The target is a Bet v I/Major latex protein domain-containing protein from Phaseoleae.

Target sequence: MAYSQLQKLEANVSIKASAEQFYDVLCHKTHQIPKIFPEKALSVEILKGAWGTEGSIISWNYLYEGKVCVAKEVIEGIDKKNKKMSFKVIEGDVLGHYKSFKFIMQVTPKEKGSVVQCVVEYEKQKDHIPDPHTLLQSTVELCKKINAYLTQDNN

Starting binder sequence: MLVAEFKYGEYTVEVYVERRGDLFEITLPFSSDDPDLTYAKTNFLKPSQVKDHFAKVEAKLGVDLDVEVDLN

The predicted pose of the binder on its target:
Amino acid sequence: MAYSQLQKLEANVSIKASAEQFYDVLCHKTHQIPKIFPEKALSVEILKGAWGTEGSIISWNYLYEGKVCVAKEVIEGIDKKNKKMSFKVIEGDVLGHYKSFKFIMQVTPKEKGSVVQCVVEYEKQKDHIPDPHTLLQSTVELCKKINAYLTQDNN
Amino acid sequence: MLVAEFKYGEYTVEVYVERRGDLFEITLPFSSDDPDLTYAKTNFLKPSQVKDHFAKVEAKLGVDLDVEVDLN
């Protein structure tokens, strides 16, 4: 039986902040995200390892469609040169609908500011499961909130 | 490789096809009205799935893509 194959949704978000500043928040200061984006990122804690460290395990509480959800993620694919990293979901509410689910983030300098590539890479449990547009949109929203935080932008 | 480009409402939509080993990587970028934001959807399909996939895209978006892809 051939169910859902690997799929990707991606968004590319142009921001004013430098790629280095944005990546530093995402990679090394992940614990600040609940203060930066309190509307959906309720809390994050480190379960194993350290912030900014390959193989570390973190746990989120977040709002999704009016509900508090949880996710445990492995931090992987840290590439500081290319300002890339991934968060692979190993436990949590999204795995009720997806066999696998990974957030992949990369920040690239531009002439003016930078571009954040936000990717969700996933396999659906069943073919009728919707693509995770709302989760991708939440990631885009996070990028905008981090940008505002770094540039004192009011939205 | 870009194999199609069309307008869907105010969006410009492109279709890219790349072979990745035993699979085809099919990417549909959408240019949004927000100049600072673009989106794309990517599927990884066996050669046998490509024709049906394009038929579903055509039906969903109400377009005729007229795409020929060498599946061999």

Every structure and outcome described here is a computed prediction, and none comes from an experiment.

What does Ala40Leu, in the binder's fourth strand, do in the opening round? It is predicted to impair binding severely. Ala40 forms a backbone hydrogen bond with the target's Glu10 and rests against that residue, whereas the leucine variant cannot be placed reliably on the target. A bulky side chain may not fit where the two strands pair. The starting design remains the parent sequence.

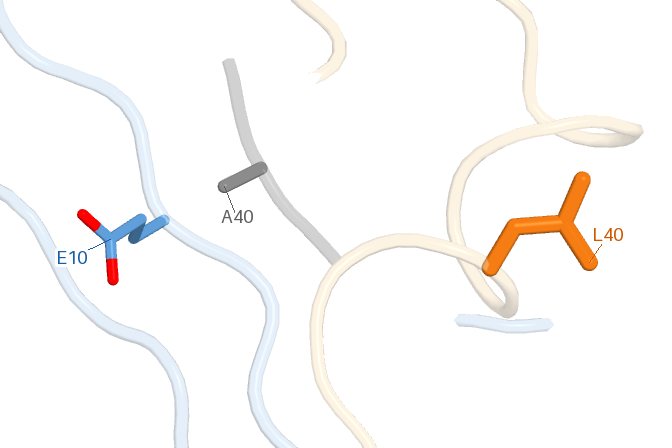
Ala40Leu is laid onto the earlier pose beside target Glu10, with the old side chain gray, the new one orange and target residues blue. Only one of the repeated predictions is pictured each time, with dashes for its possible hydrogen bonds; a bond that most other predictions lack is treated as absent in the text.

How does Lys41Ile, at the next position, fare? The predicted effect is negative. Lys41 lies against the target's Gln7, Leu9 and Asp131, with a hydrogen bond to Gln7 and a salt bridge to Asp131. Isoleucine retains only the Leu9 contact, suggesting that the site needs lysine's reach and charged tip as well as its hydrocarbon stem. Lys41 stays.

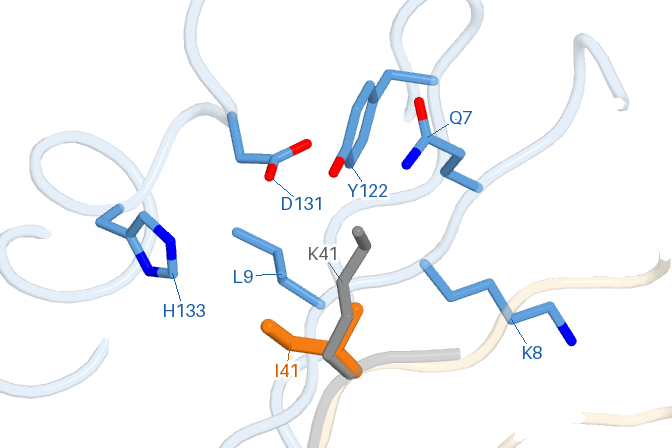
Lys41Ile is shown with target Gln7, Leu9 and Asp131.

What follows from Leu37Phe, in the binder loop leading into that strand? It is predicted to be neutral. Leu37 touches the target's Val140, and phenylalanine extends this to Ala11 and Val13. Binder Tyr39 meanwhile trades target Ala11 for Leu9 and His133, forming a hydrogen bond with the histidine. The nonpolar patch seems to accept a ring without rewarding it, and the parent sequence is unchanged.

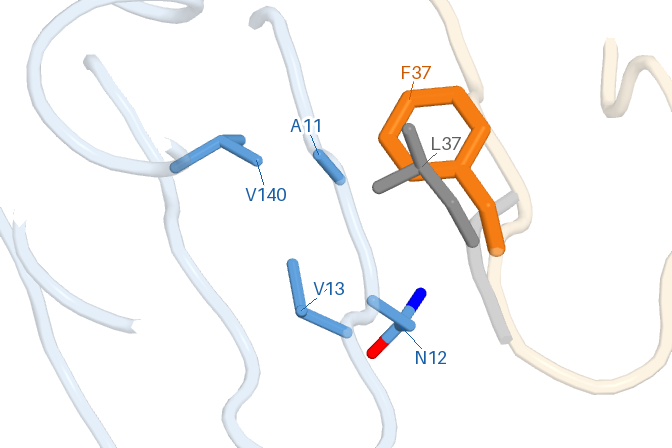
Leu37Phe is shown with target Ala11, Val13 and Val140.

What is the effect of Thr42Asp in the fourth strand? This variant is a far poorer predicted binder. Thr42 pairs through its backbone with the target's Lys8 and leans on it, but aspartate leaves no trustworthy model of the complex. Although an acid might seem a natural partner for lysine, aspartate is poorly suited to strands and may upset the pairing. The replacement is dropped.

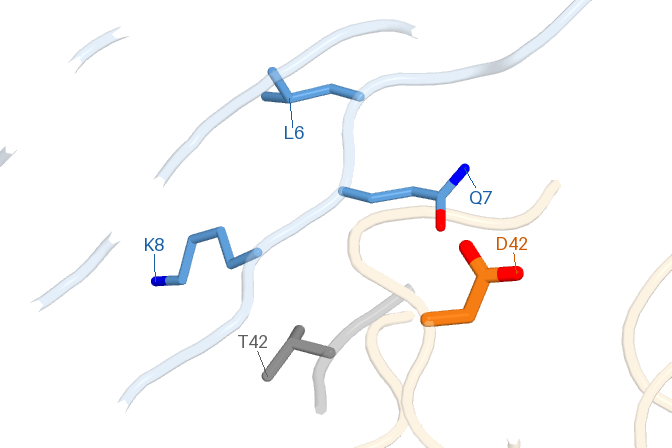
Thr42Asp is laid onto the earlier pose near target Leu6, Gln7 and Lys8.

What happens when Tyr39Trp and Thr42Gln are made together? The predicted effect is strongly negative. In the parent sequence, Tyr39 sits against the target's Ala11 and Leu136 while Thr42 pairs with Lys8; the variant has no dependable bound arrangement. A larger ring could crowd the site, or glutamine could support the strand less well, but this round cannot separate them. Neither is kept.

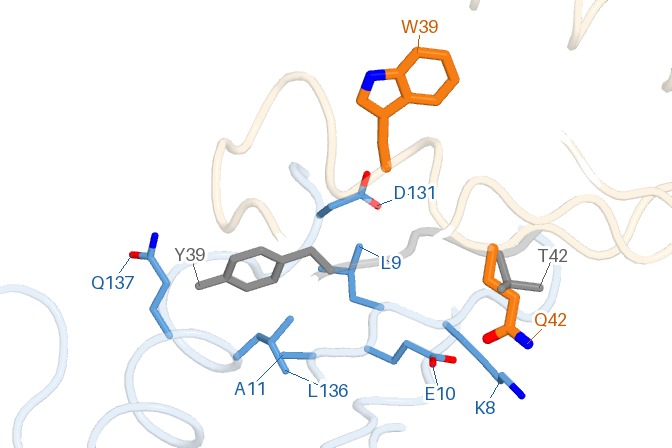
Tyr39Trp and Thr42Gln are laid onto the earlier pose near target Lys8, Ala11 and Leu136.

How does the design respond to Phe44Trp, further along the strand? The replacement is predicted to improve binding. Phenylalanine lies against the target's Leu6 and Lys8, and tryptophan also covers Gln7 between them. Binder Gln49 gains a hydrogen bond to target Gln5 as well. The broader ring probably secures this end of the strand, and the variant becomes the parent sequence.

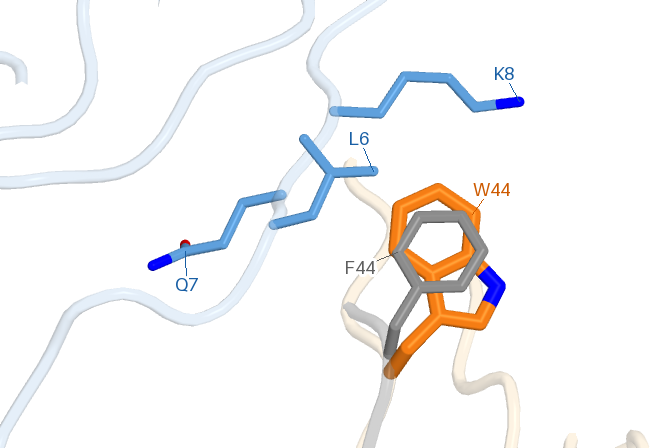
Phe44Trp is shown with target Leu6, Gln7 and Lys8.

What does Lys51Asn do in the binder's first helix? Predicted binding is essentially unchanged. Neither residue makes a lasting contact with the target, so the charge here appears to matter little. The parent sequence keeps Lys51.

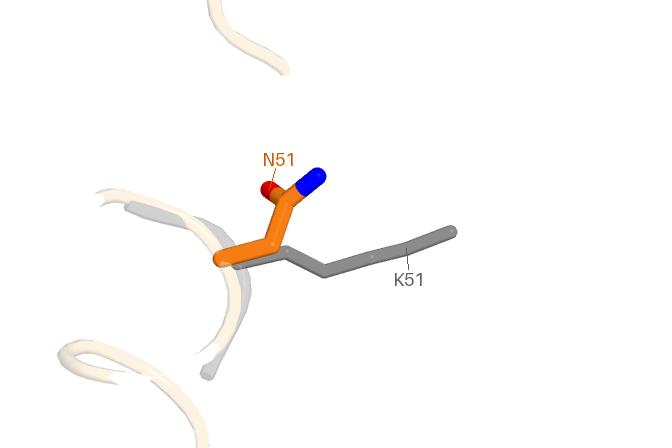
Lys51Asn is shown, with no target residue near enough to draw.

What comes of combining Asp36Gln and Leu37Ser in the binder's loop? The pair is predicted to be highly deleterious. Gln36 preserves aspartate's backbone pairing with the target's Ser14 and no longer rests on it, but adds a hydrogen bond to its backbone and a contact with Lys144. Ser37 only grazes Val140, where leucine was seated, and binder Lys60 loses a salt bridge to target Asp131. Removing either the acid or the nonpolar side chain could contribute, and both replacements are discarded.

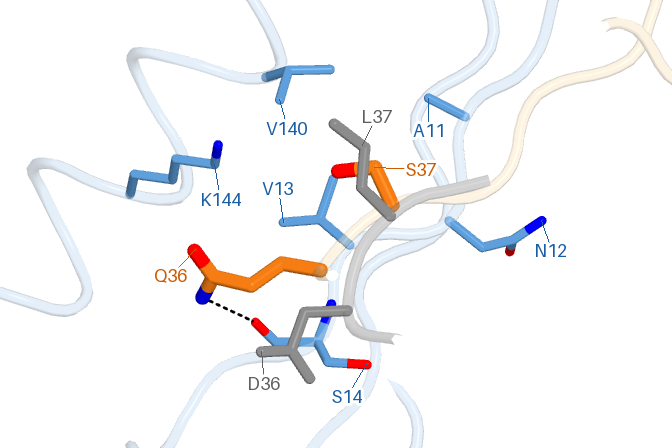
Asp36Gln and Leu37Ser are shown with target Ser14, Val140 and Lys144.

Where does Trp44Leu leave the design? It gives a much poorer predicted binder. Leucine touches the target's Leu6 and pairs with its backbone, but gives up Gln7 and Lys8. The binder-to-target contacts from Ala40 to Glu10, Gln49 to Gln5 and Lys60 to Asp131 also disappear. New salt bridges from binder Glu25 to Lys8 and Asp34 to Lys144 do not compensate, and binder Arg20 comes close to the like-charged Lys8. With leucine, phenylalanine and tryptophan compared, a broad aromatic face seems best suited here. Trp44 stays.

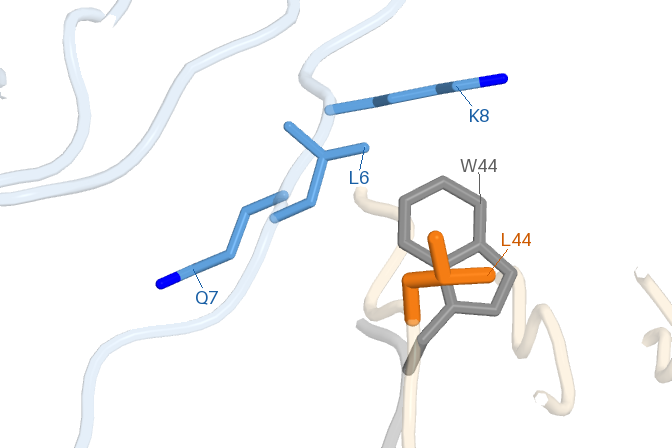
Trp44Leu is shown with target Leu6, Gln7 and Lys8.

What is the result of Leu37Tyr? It is predicted to impair binding. Like phenylalanine, tyrosine spreads from the target's Val140 to Ala11 and Val13. It also forms a hydrogen bond with target Gln137, while binder Tyr39 loses its own bond to that residue. Since the plain ring was tolerated in the earlier parent sequence, the hydroxyl may be the problem, competing for a neighbor's partner. Leucine is retained.

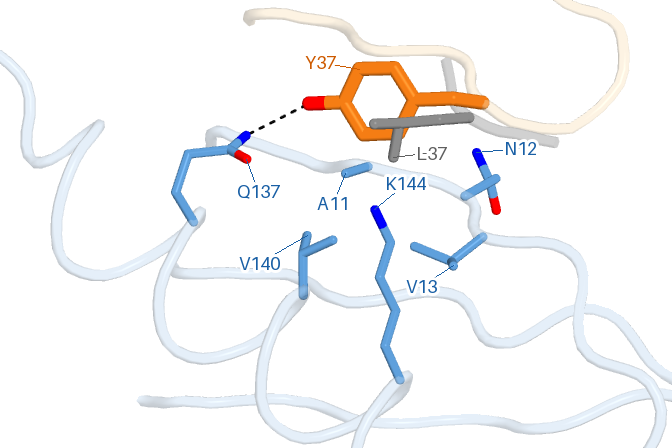
Leu37Tyr is shown with target Ala11, Val13, Gln137 and Val140.

How does Tyr39Val turn out? Its predicted effect is negative. Tyr39 reaches the target's Ala11 and Leu136 and hydrogen-bonds to Gln137, while valine merely brushes Glu10, Ala11 and Leu136. Valine suits a strand but is probably too short to reach the target's helix properly. The parent sequence stands.

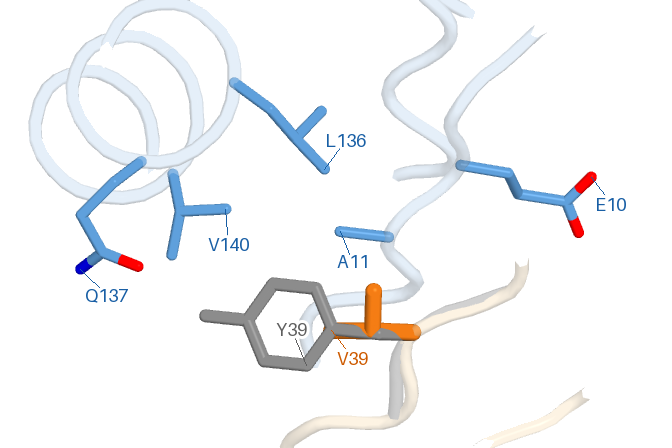
Tyr39Val is shown with target Ala11, Leu136 and Gln137.

What does Thr42Ile bring? Predicted binding falls sharply. Isoleucine keeps both the backbone bond and the packing with the target's Lys8, yet binder Tyr39 loses its bond to Gln137 and binder Ala40 its packing on Glu10. These changes explain the size of the loss only partly. As aspartate also fared badly, the position may need threonine's combination of small size, branching and a hydroxyl. Thr42 remains.

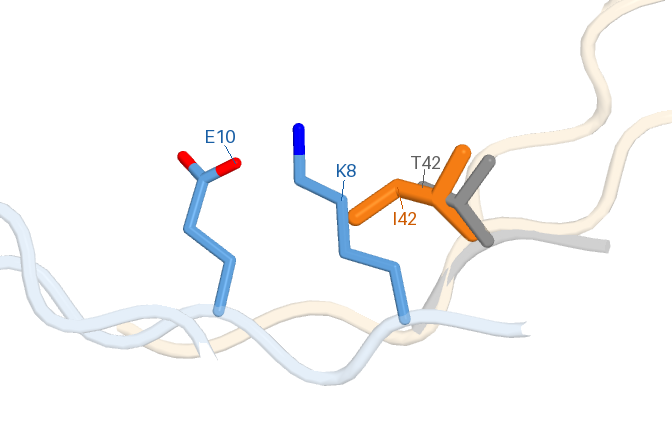
Thr42Ile is shown with target Lys8 and Glu10.

What does Leu37Ser do on its own? It is predicted to be deleterious, though less so than with Asp36Gln. Serine scarcely meets the target's Val140, binder Asp36 stops resting on Ser14, and binder Lys60 loses its bridge to Asp131. A new bridge from binder Asp34 to target Lys144 does not offset this. A small polar residue seems a poor match for the patch, and the comparison suggests that Asp36Gln added a cost in the combined variant. Leu37 is kept.

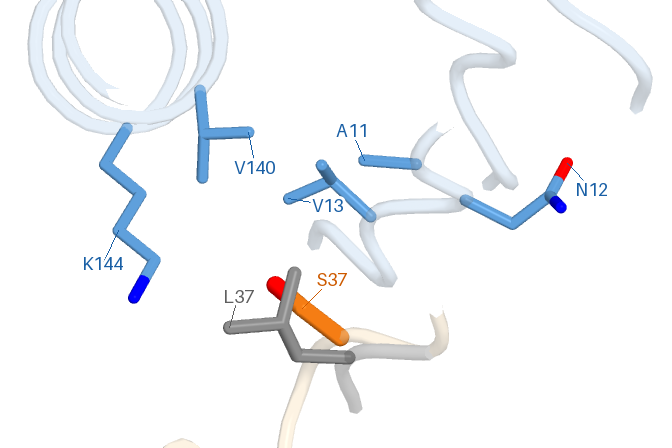
Leu37Ser is shown with target Val13, Val140 and Lys144.

How does Ala40Leu behave in a parent sequence carrying Trp44? The predicted effect is again severely negative. Alanine's backbone pairing and packing with the target's Glu10 give way to a complex that cannot be modelled with confidence. The same result in both backgrounds supports a local limit on size, and the replacement is set aside.

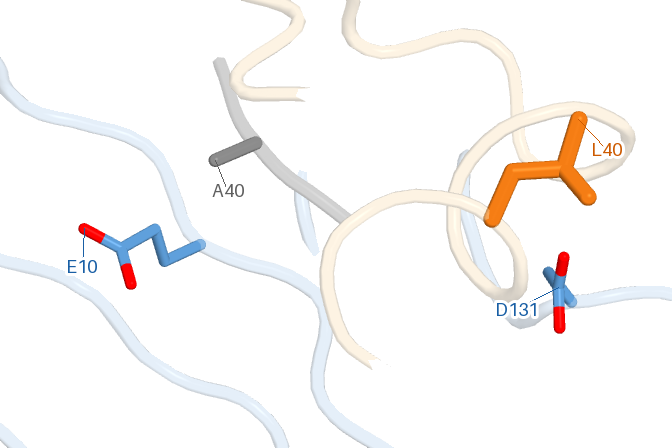
Ala40Leu is laid onto the earlier pose near target Glu10 and Asp131.

What about Pro29Leu, in the binder's third strand? This variant is a better predicted binder. Neither residue has a steady target contact, but the interface shifts. Binder Asp36 leaves the target's Ser14 for a salt bridge with Lys144, binder Tyr39 gains Leu9 and His133, and binder Leu37 comes off Val140. Proline lacks a backbone hydrogen-bond donor, so replacing it may make the binder's sheet more regular, an indirect effect that the contacts cannot confirm. Leu29 joins Trp44 in the parent sequence.

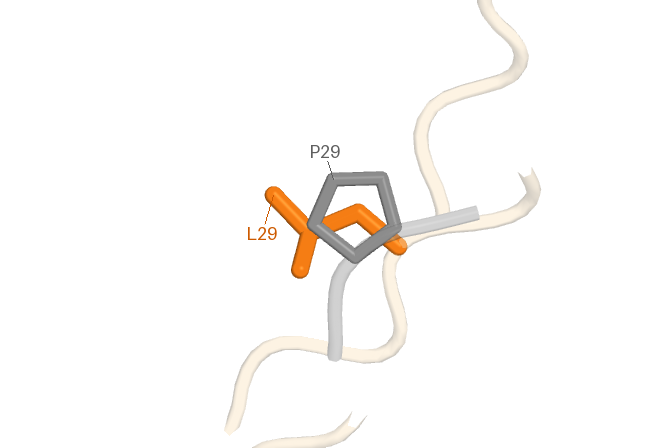
Pro29Leu is shown, with no target residue close enough to draw.

What does Lys46Ala do in the binder loop after the fourth strand? It is predicted to be neutral. Neither side chain engages the target consistently, which suggests that this lysine contributes little to the interface. The replacement is not carried forward.

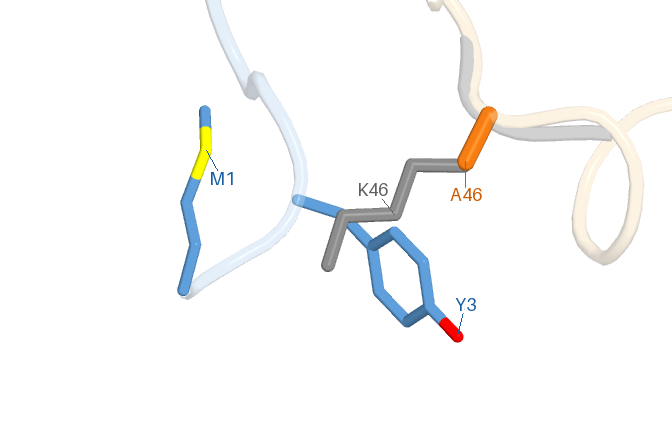
Lys46Ala is shown with target Met1 and Tyr3.

How do Thr38Ser and Ala40Ser perform together? The pair is predicted to be beneficial. Binder position 38, in the loop, only skims the target's Ala11 before and after. Ser40 preserves the backbone bond to Glu10 but loses alanine's packing against it. The contacts do not explain the gain, and neither replacement can be credited alone, although serine fits the apparent need for a small residue at position 40. Both enter the parent sequence.

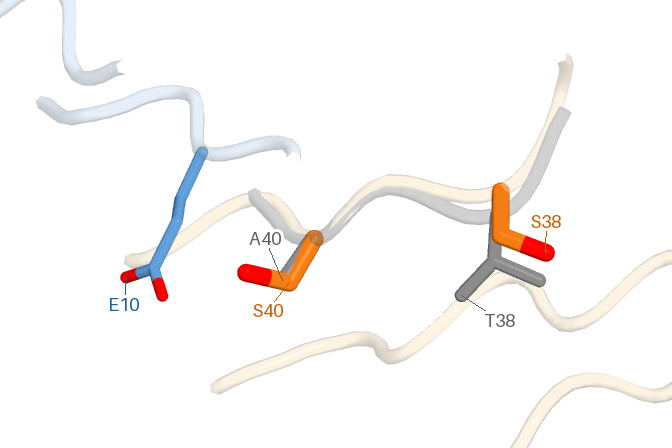
Thr38Ser and Ala40Ser are shown with target Glu10.

What is the outcome of Lys41Phe? It is predicted to impair binding greatly. Despite lying near the target's like-charged Lys124, Lys41 holds its hydrogen bond to Gln7, its packing on Leu9 and its salt bridge to Asp131. Phenylalanine yields no credible placement on the target. As with isoleucine, the loss of the charged tip is a likely cause, perhaps worsened by the ring's bulk. Lys41 is retained.

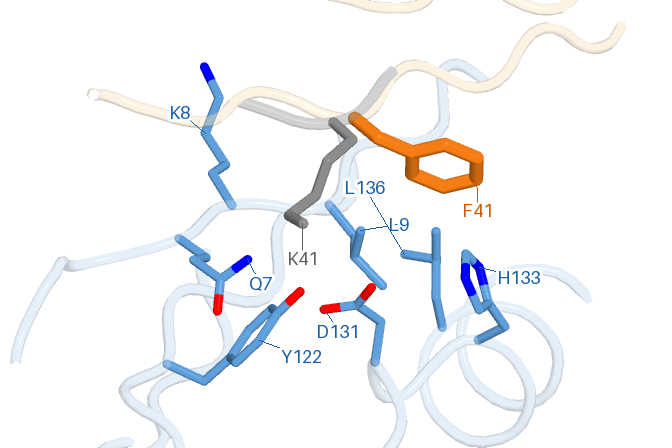
Lys41Phe is shown with target Gln7, Leu9 and Asp131.

The best design overall carries Pro29Leu, Thr38Ser, Ala40Ser and Phe44Trp. It is a far better predicted binder than the starting design, and its interface is modelled with confidence.

Final binder sequence: MLVAEFKYGEYTVEVYVERRGDLFEITLLFSSDDPDLSYSKTNWLKPSQVKDHFAKVEAKLGVDLDVEVDLN

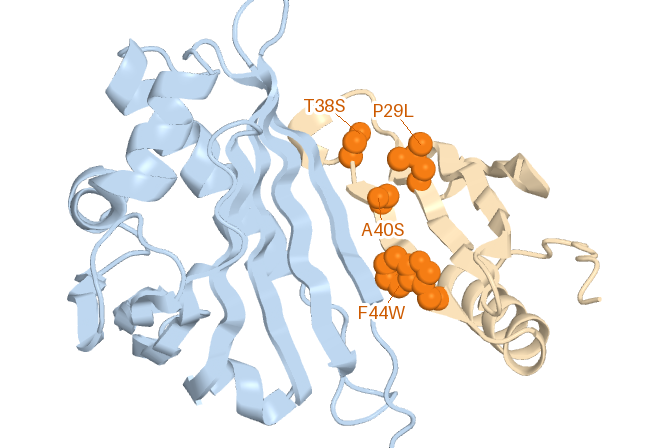
The final complex shows the target in pale blue and the binder in pale orange, with side chains that differ from the start as orange spheres.

For this target, the predictions favor a binder strand whose positions 40 and 42 pair through their backbones with the target's Glu10 and Lys8. Along it they favor Tyr39 against target Leu9 and His133, a small residue at 40, Lys41 reaching target Gln7 and Asp131, threonine at 42, and Trp44 covering target Leu6 to Lys8. Around the strand, the best model matches binder Asp36 with target Lys144, and binder Lys56 and Lys60 with target Asp127 and Asp131. Leucine is preferred to proline at binder position 29, and a nonpolar residue fares best at 37, although its Val140 contact does not persist.

The predictions argue against bulk at binder position 40, nonpolar substitutes for Lys41, aspartate or isoleucine at 42, smaller aliphatic residues at 39 or 44, and serine or tyrosine at 37.